A tryptophan on a loop of the target, the acyl-coenzyme A thioesterase THEM4, was the landmark of this site, which was otherwise built from neighbouring loops and a little strand. A 94-residue helical minibinder lay against it with its first two helices. The structures and binding effects that follow may look plausible, but all were computed and none measured.

Target sequence: MQQQRAIQDQIPNNHCYGCGTENELGLQIKSYWQSESQASCMFTPSHYHCAGPTHFLNGGIISTIIDCHCVCMAIAKGYQMQGQEVGVGEPVWFATGSLNVSFLKPVWLTQSVHLTANIVEASAKKIVVECELHSQGEICCKAEVVAVKVPNEWFG

Starting binder: QSEYFKMEFKPLKYLYQNLQEIRKGIEADEPGYYEQGLKAAEAAEYYLKEFKKYIKKELKELSEEKKEFKKLYKKAKKELKKVKEVLKEKKEEQ

Structure prediction before any mutation:
Amino acid sequence: MQQQRAIQDQIPNNHCYGCGTENELGLQIKSYWQSESQASCMFTPSHYHCAGPTHFLNGGIISTIIDCHCVCMAIAKGYQMQGQEVGVGEPVWFATGSLNVSFLKPVWLTQSVHLTANIVEASAKKIVVECELHSQGEICCKAEVVAVKVPNEWFG
Amino acid sequence: QSEYFKMEFKPLKYLYQNLQEIRKGIEADEPGYYEQGLKAAEAAEYYLKEFKKYIKKELKELSEEKKEFKKLYKKAKKELKKVKEVLKEKKEEQ
């Protein structure tokens, strides 16, 4: 059975705390396309990712994985829109312009969470992604991320 | 007391269910499940040690609830062992 590469594994020179493959102390999330506009990410918390109540996942960790999952989708879409394979040729970078997260239900720490995100708007300079976080098959968080294209000089 | 037991029982139940999902995903070669399985096994080692302490110290006087918690603990421990086995098999295939 052939395995799909994660989006993050295709993006070079990324040191982000949430998604960077070059940040050994980071969360190093992995995102996989489900369709042309939808991708998923499964995140398995460690015991130290807890909130104040130790059985629940920290809201900041939730925000980080949503942000990075959506922005990595935007980066990949940006390469596609320029006719490039992800990570090949002239670098394409997007950064978070806005992150809006609604926390609807507590998320248990001993369950992997499943993010499903959809690109709902795409242009050369702005990509809007909607995301849901599921735990136990239920929606626990909803979010919107606006990713904005940034100069490669930020990374060089 | 009873509410405290419920707060500890749910995390253990969810750990067991998550290990089952992880094992099945690894066996099916679902994308990302091998890597998440490594993380899940590490986390489960920590949680099962803590749940064992809870069984020994806090459930001493609640025999019916203790039986249910211990049964679930044994299921989760067995499932972790299965996850480790499929992780080893997949590593050797790669």
């Amino acid at each position: 059975m052939q395995q799909q590469r994660a989006i993050q594994d295709q993006i070079p020179n990324n040191h982000c705390y949430g998604c960077g493959t070059e940040n050994e102390l980071g969360l190093q999330i992995k995102s996989y396309w489900q369709s042309e506009s939808q991708a998923s990410c499964m995140f398995t918390p460690s015991h130290y990712h807890c909130a104040g109540p130790t059985h629940f996942l920290n809201g900041g960790i939730i925000s980080t994985i949503i942000d990075c999952h959506c922005v990595c989708m935007a980066i990949a879409k940006g390469y596609q829109m320029q006719g490039q394979e992800v990570g090949v040729g002239e670098p394409v970078w997007f950064a978070t312009g806005s992150l809006n997260v609604s926390f609807l239900k507590p998320v248990w720490l001993t369950q992997s969470v499943h993010l499903t995100a959809n690109i709902v708007e795409a242009s050369a300079k702005k990509i809007v992604v909607e995301c849901e976080l599921h735990s136990q098959g239920e929606i626990c968080c909803k979010a919107e991320v606006v990713a904005v294209k940034v100069p490669n000089e930020w990374f060089g | 007391q009873s509410e405290y037991f419920k707060m500890e029982f749910k995390p253990l139940k969810y750990l067991y269910q998550n290990l089952q999902e992880i094992r099945k995903g690894i066996e099916a070669d679902e994308p990302g499940y091998y890597e998440q399985g490594l993380k899940a096994a590490e986390a489960a080692e920590y949680y099962l040690k803590e749940f064992k302490k809870y069984i020994k110290k806090e459930l001493k006087e609640l025999s019916e609830e203790k039986k249910e918690f211990k049964k679930l603990y044994k299921k989760a421990k067995k499932e972790l062992k299965k996850v480790k086995e499929v992780l080893k098999e997949k590593k050797e295939e790669q």

With Q17E present, the binder's hold on the target was predicted to loosen greatly. Binder Gln17 had hydrogen-bonded to target Gln136, and the mutant could not be placed reliably. Glutamate keeps the shape of glutamine but adds a charge and gives up the amide's hydrogen-bond donor.

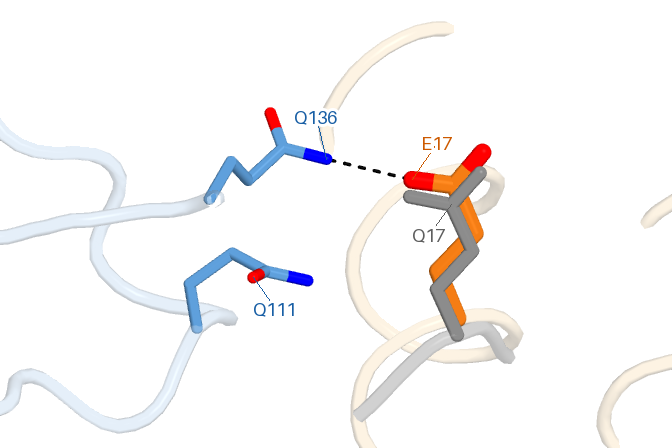
Q17E beside target Gln111 and Gln136, with the old side chain gray, the new one orange and target residues blue. In every panel, a dashed line is a polar contact in that particular model; the description keeps to bonds found in a majority of the models.

On the next prediction, P11D, A28E and E35M together made binding much weaker, leaving no trustworthy pose. Binder Pro11 had rested against target His55 and Trp108, whereas Ala28 and Glu35 contributed little. A carboxylate against those rings may have been costly, though it was not tested alone.

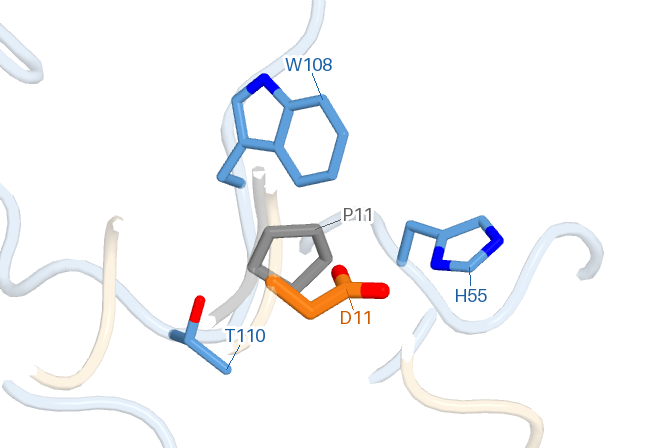
P11D beside target His55, Trp108 and Thr110.

By the model's reckoning, the N18L, Q36M, Y46Q mutant bound far more weakly than the working design, still the starting sequence. Binder Asn18 had hydrogen-bonded to target Ser112, and Gln36 to target Met42 and Thr44, while Tyr46 lay on target His47. No clear pose emerged, perhaps because leucine and methionine side chains cannot reproduce those bonds.

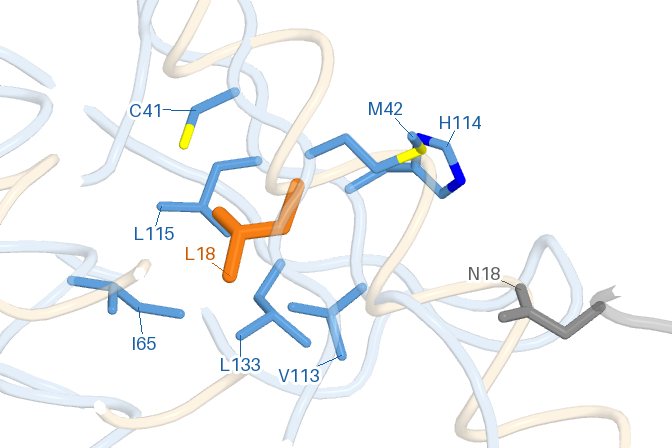
N18L, laid onto the earlier design's pose, near target Met42, Val113 and His114.

A43S, applied alone, yielded a much looser predicted binder with an uncertain placement. Binder Ala43 had only grazed target Pro45, so the contacts explained little. Serine's lower helix propensity may have mattered.

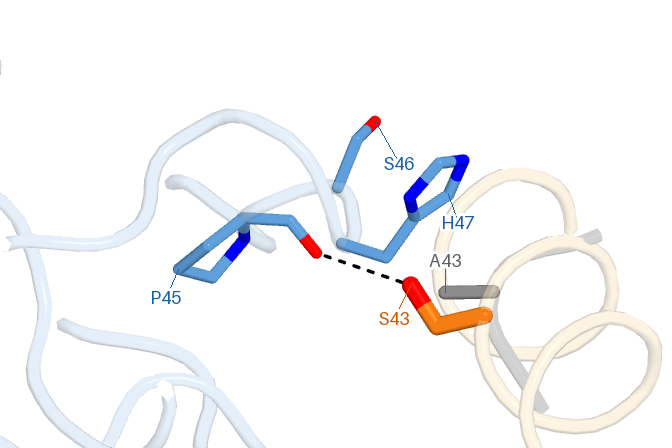
A43S near target Pro45, Ser46 and His47.

When N18T, E21D and D29T were introduced, computed binding weakened sharply and the pose became doubtful. Binder Asn18 and Glu21 had hydrogen-bonded to target Ser112 and His114 respectively, while Asp29 merely brushed target Gln3. Threonine and aspartate may have lacked the reach to keep those bonds.

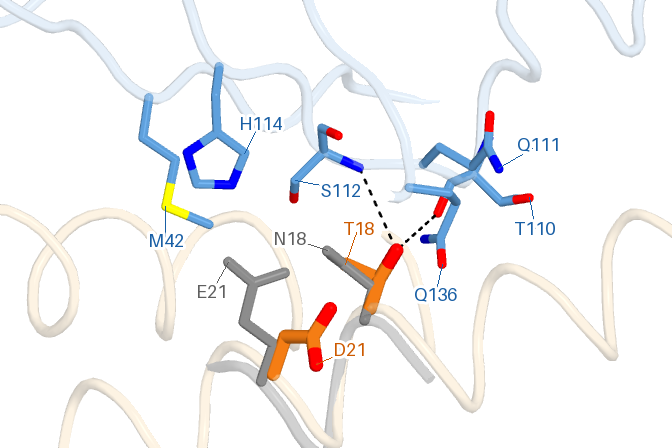
N18T and E21D near target Gln111, Ser112 and His114.

With M7W, I22T and Y46S in place, the modelled hold loosened greatly. Binder Met7 had nestled against target His55, Phe56 and Trp108, Ile22 against target Met42, and Tyr46 against target His47. Added bulk at the first position and smaller polar groups at the others could each have spoiled the packing, but there was no dependable pose to inspect.

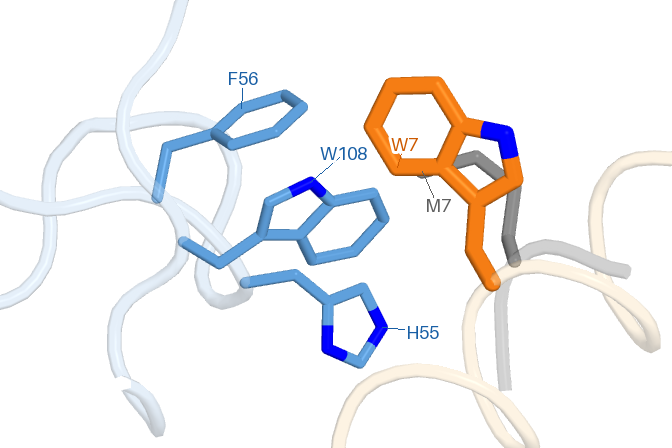
M7W beside target His55, Phe56 and Trp108.

As predicted, binding was much weaker with K10I, Q36S and A43G, and the complex was poorly defined. Binder Lys10 had lain along target Trp108, and Ala43 had skimmed target Pro45. Serine was probably too short to bridge target Met42 and Thr44 as Gln36 had, and glycine may have destabilized the second helix.

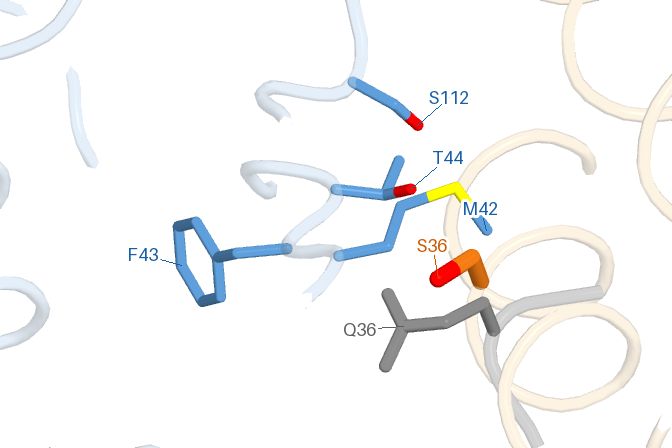
Q36S near target Met42, Phe43, Thr44 and Ser112.

The model rated the E85K mutant a far weaker binder than the working design and found no convincing pose. Binder Glu85 sat on the third helix without any lasting target contact, so the interface did not explain the cost of this charge reversal.

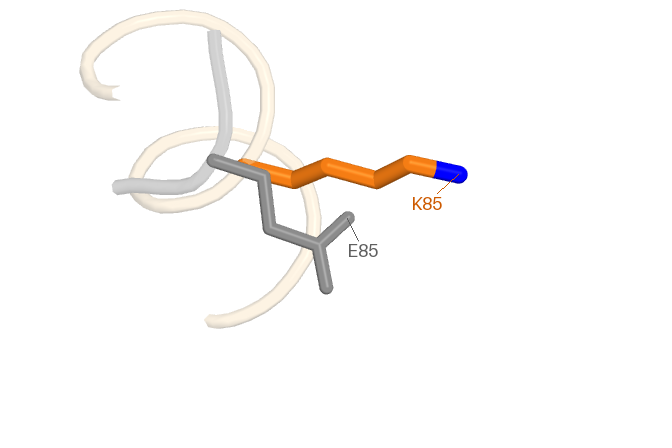
E85K, with no target residue close enough to be drawn.

Q17E, E61D and K66E, applied together, yielded a tighter predicted binder, which became the working design. Binder Glu17 kept the hydrogen bond to target Gln136, while positions 61, in a loop, and 66, on the third helix, made no steady contact before or after. Since Q17E alone had fared badly, one or both distant replacements apparently mattered, possibly through the binder's charge balance or fold.

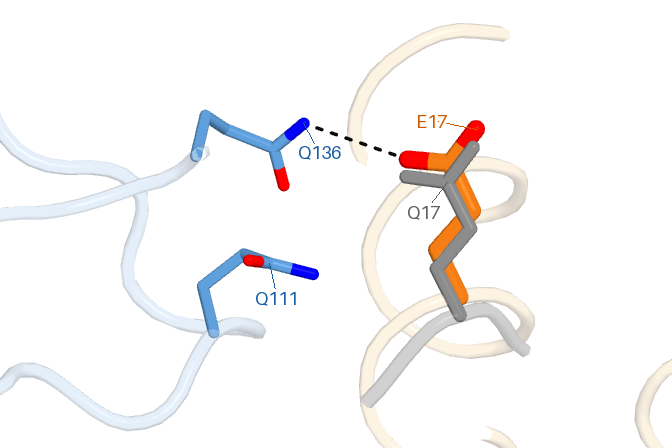
Q17E beside target Gln111 and Gln136.

When A40S, Y46F and K90L entered this new working design, predicted binding fell steeply. Binder Phe46 still lay on target His47, Ser40 grazed target Ser112 as well as Thr44, and position 90 remained out of contact. Elsewhere, binder Glu8 and Pro11 let go of target His55, while Phe5 settled on that histidine and target Thr110, suggesting that the first helix had shifted.

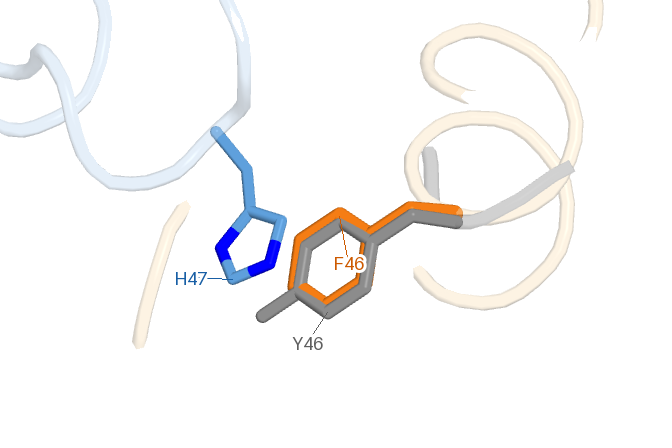
Y46F beside target His47.

With K10R, L15H and Y46W present, the hold was expected to loosen greatly. Binder Arg10 and Trp46 kept their predecessors' contacts with target Trp108 and His47, and His15 pressed on target Thr110, which leucine had only brushed. However, binder Pro11 lost its backbone hydrogen bond to Thr110, and binder Tyr47 came away from His47 and Thr110. The new rings may have displaced their neighbours.

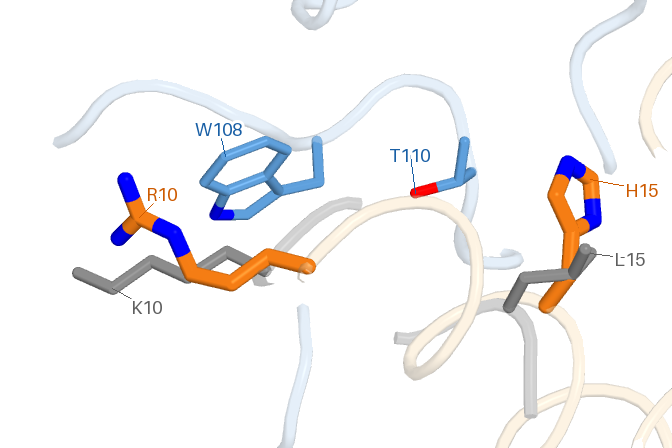
K10R and L15H near target Trp108 and Thr110.

On this prediction, E21Y made binding much weaker, with no reliable pose. Binder Glu21 had hydrogen-bonded to target His114, and a bulky phenol was presumably a poor substitute for a flexible carboxylate there.

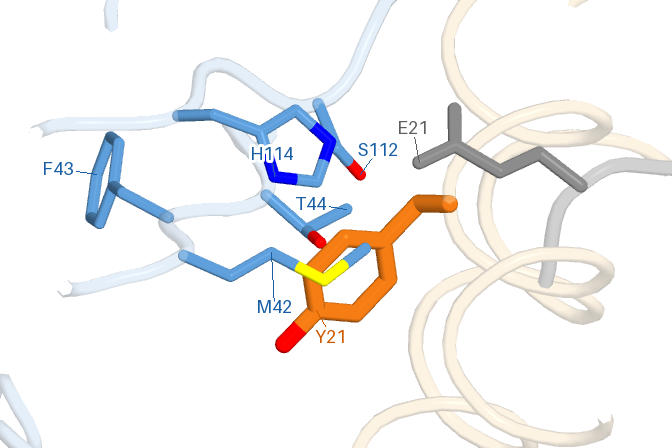
E21Y, laid onto the earlier design's pose, near target Met42, Ser112 and His114.

By the model's reckoning, the E17I, I22V, E35I mutant bound far more weakly, and its placement was unclear. Binder Glu17 had bonded to target Gln136, Ile22 had covered target Met42, and Glu35 had skimmed target Lys30 and Tyr32. Removing the carboxylates or trimming the contact with Met42 might each have contributed.

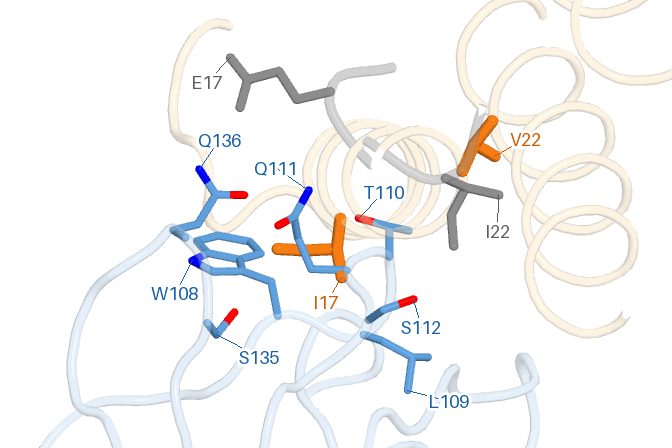
E17I and I22V, laid onto the earlier design's pose, with target Trp108, Gln111 and Gln136.

K39R, applied to the working design, yielded a looser predicted binder. Binder Lys39 had leaned on target Thr44, whereas arginine hydrogen-bonded to the backbone of target Leu27 and Gln28. The new bonds apparently did not repay the lost packing.

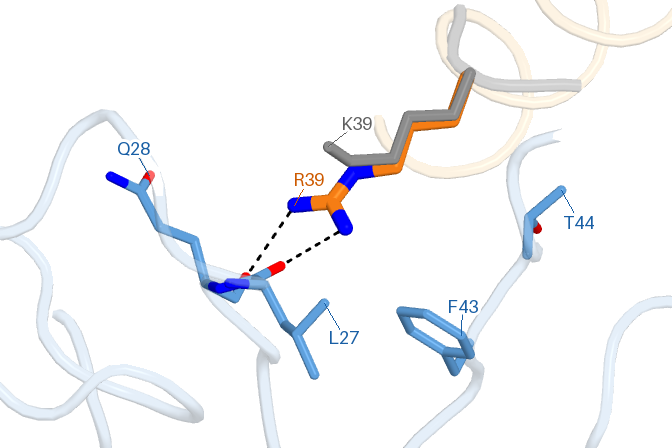
K39R near target Leu27, Gln28, Phe43 and Thr44.

When P11A was introduced, predicted binding improved, and the replacement was carried forward. Binder Ala11 kept the contact with target Trp108 and the backbone hydrogen bond to target Thr110, but gave up target His55. Binder Tyr4 now met His55, and Met7 regained its packing on target His55 and Phe56. Alanine restores the backbone NH that proline lacks, which may have let the first helix seat more comfortably.

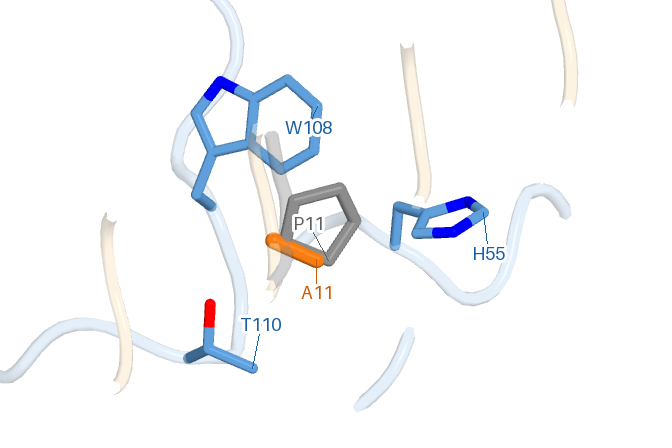
P11A beside target His55, Trp108 and Thr110.

With L15T, N18V and Y46L added, the computed hold loosened greatly and no firm pose remained. Binder Leu15 had by now packed against target Thr110, Asn18 had bonded to target Ser112, and Tyr46 had rested on target His47. Valine cannot make those side-chain bonds, and both it and threonine are beta-branched, which may have strained the helix.

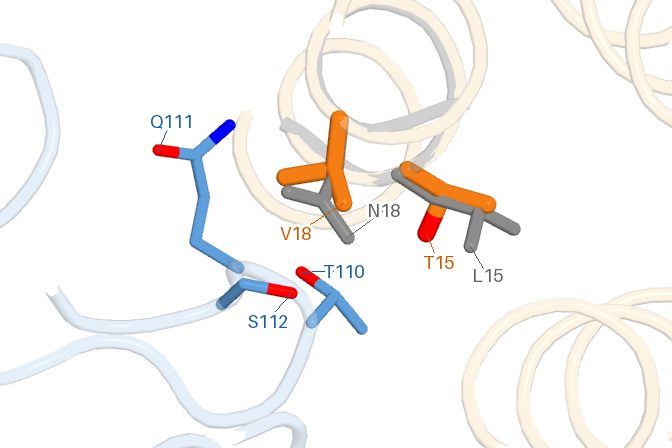
N18V and L15T, laid onto the earlier design's pose, near target Thr110, Gln111 and Ser112.

In the prediction, M7Y, E8G and Q36H made binding much weaker. Binder Tyr7 kept methionine's aromatic partners, but Gly8 lost the hydrogen bond to target His55. Binder His36 touched target Met42 and Phe43 and still bonded to Thr44, yet lacked glutamine's bonds to the target backbone. Binder Ile22 also left Met42, and Lys39 lost a bond it had acquired to the backbone of target Leu27. The thinner polar network was a plausible cause, though no single replacement could be blamed.

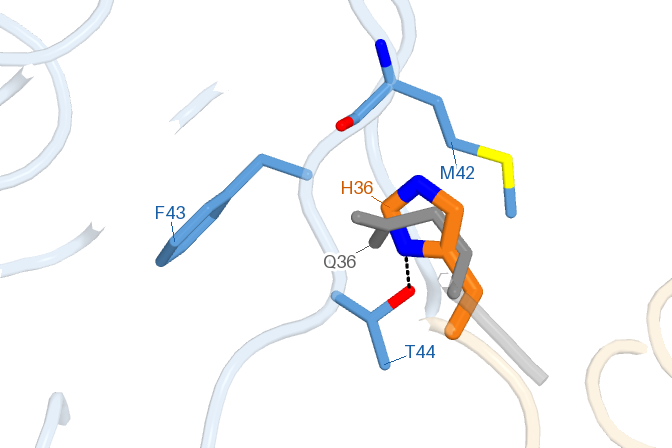
Q36H beside target Met42, Phe43 and Thr44.

The best design overall carried P11A, Q17E, E61D and K66E. It was predicted to bind far better than the start, with a confidently modelled interface.

Final binder: QSEYFKMEFKALKYLYENLQEIRKGIEADEPGYYEQGLKAAEAAEYYLKEFKKYIKKELKDLSEEEKEFKKLYKKAKKELKKVKEVLKEKKEEQ

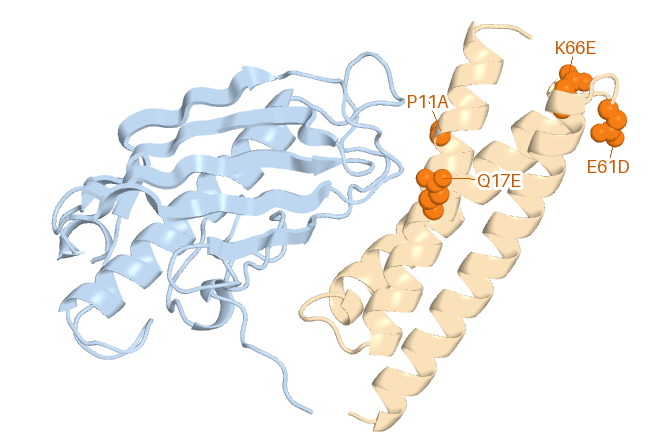
The whole final complex, with the target pale blue, the binder pale orange and side chains that differ from the start as orange spheres.

The predictions favored a first helix that covered target His55, Phe56 and Trp108 with the nonpolar surfaces of binder Met7, Lys10 and Tyr14, and with alanine in preference to proline at position 11. They favored polar side chains of suitable reach at binder Glu8, Asn18, Glu21 and Gln36, facing target His55, Ser112, His114 and the Met42 and Thr44 backbone respectively. Binder Ile22 and Tyr33 supplied packing on target Met42, Lys39 on target Thr44, and Tyr46 and Tyr47 on target His47.

They disfavored tyrosine at binder position 21, arginine at 39, serine at 43, lysine at 85, and glutamate at 17 on its own. Shortening the hydrogen-bonding side chains or making them hydrophobic also looked best avoided, although most of that evidence came from mutants with several replacements at once.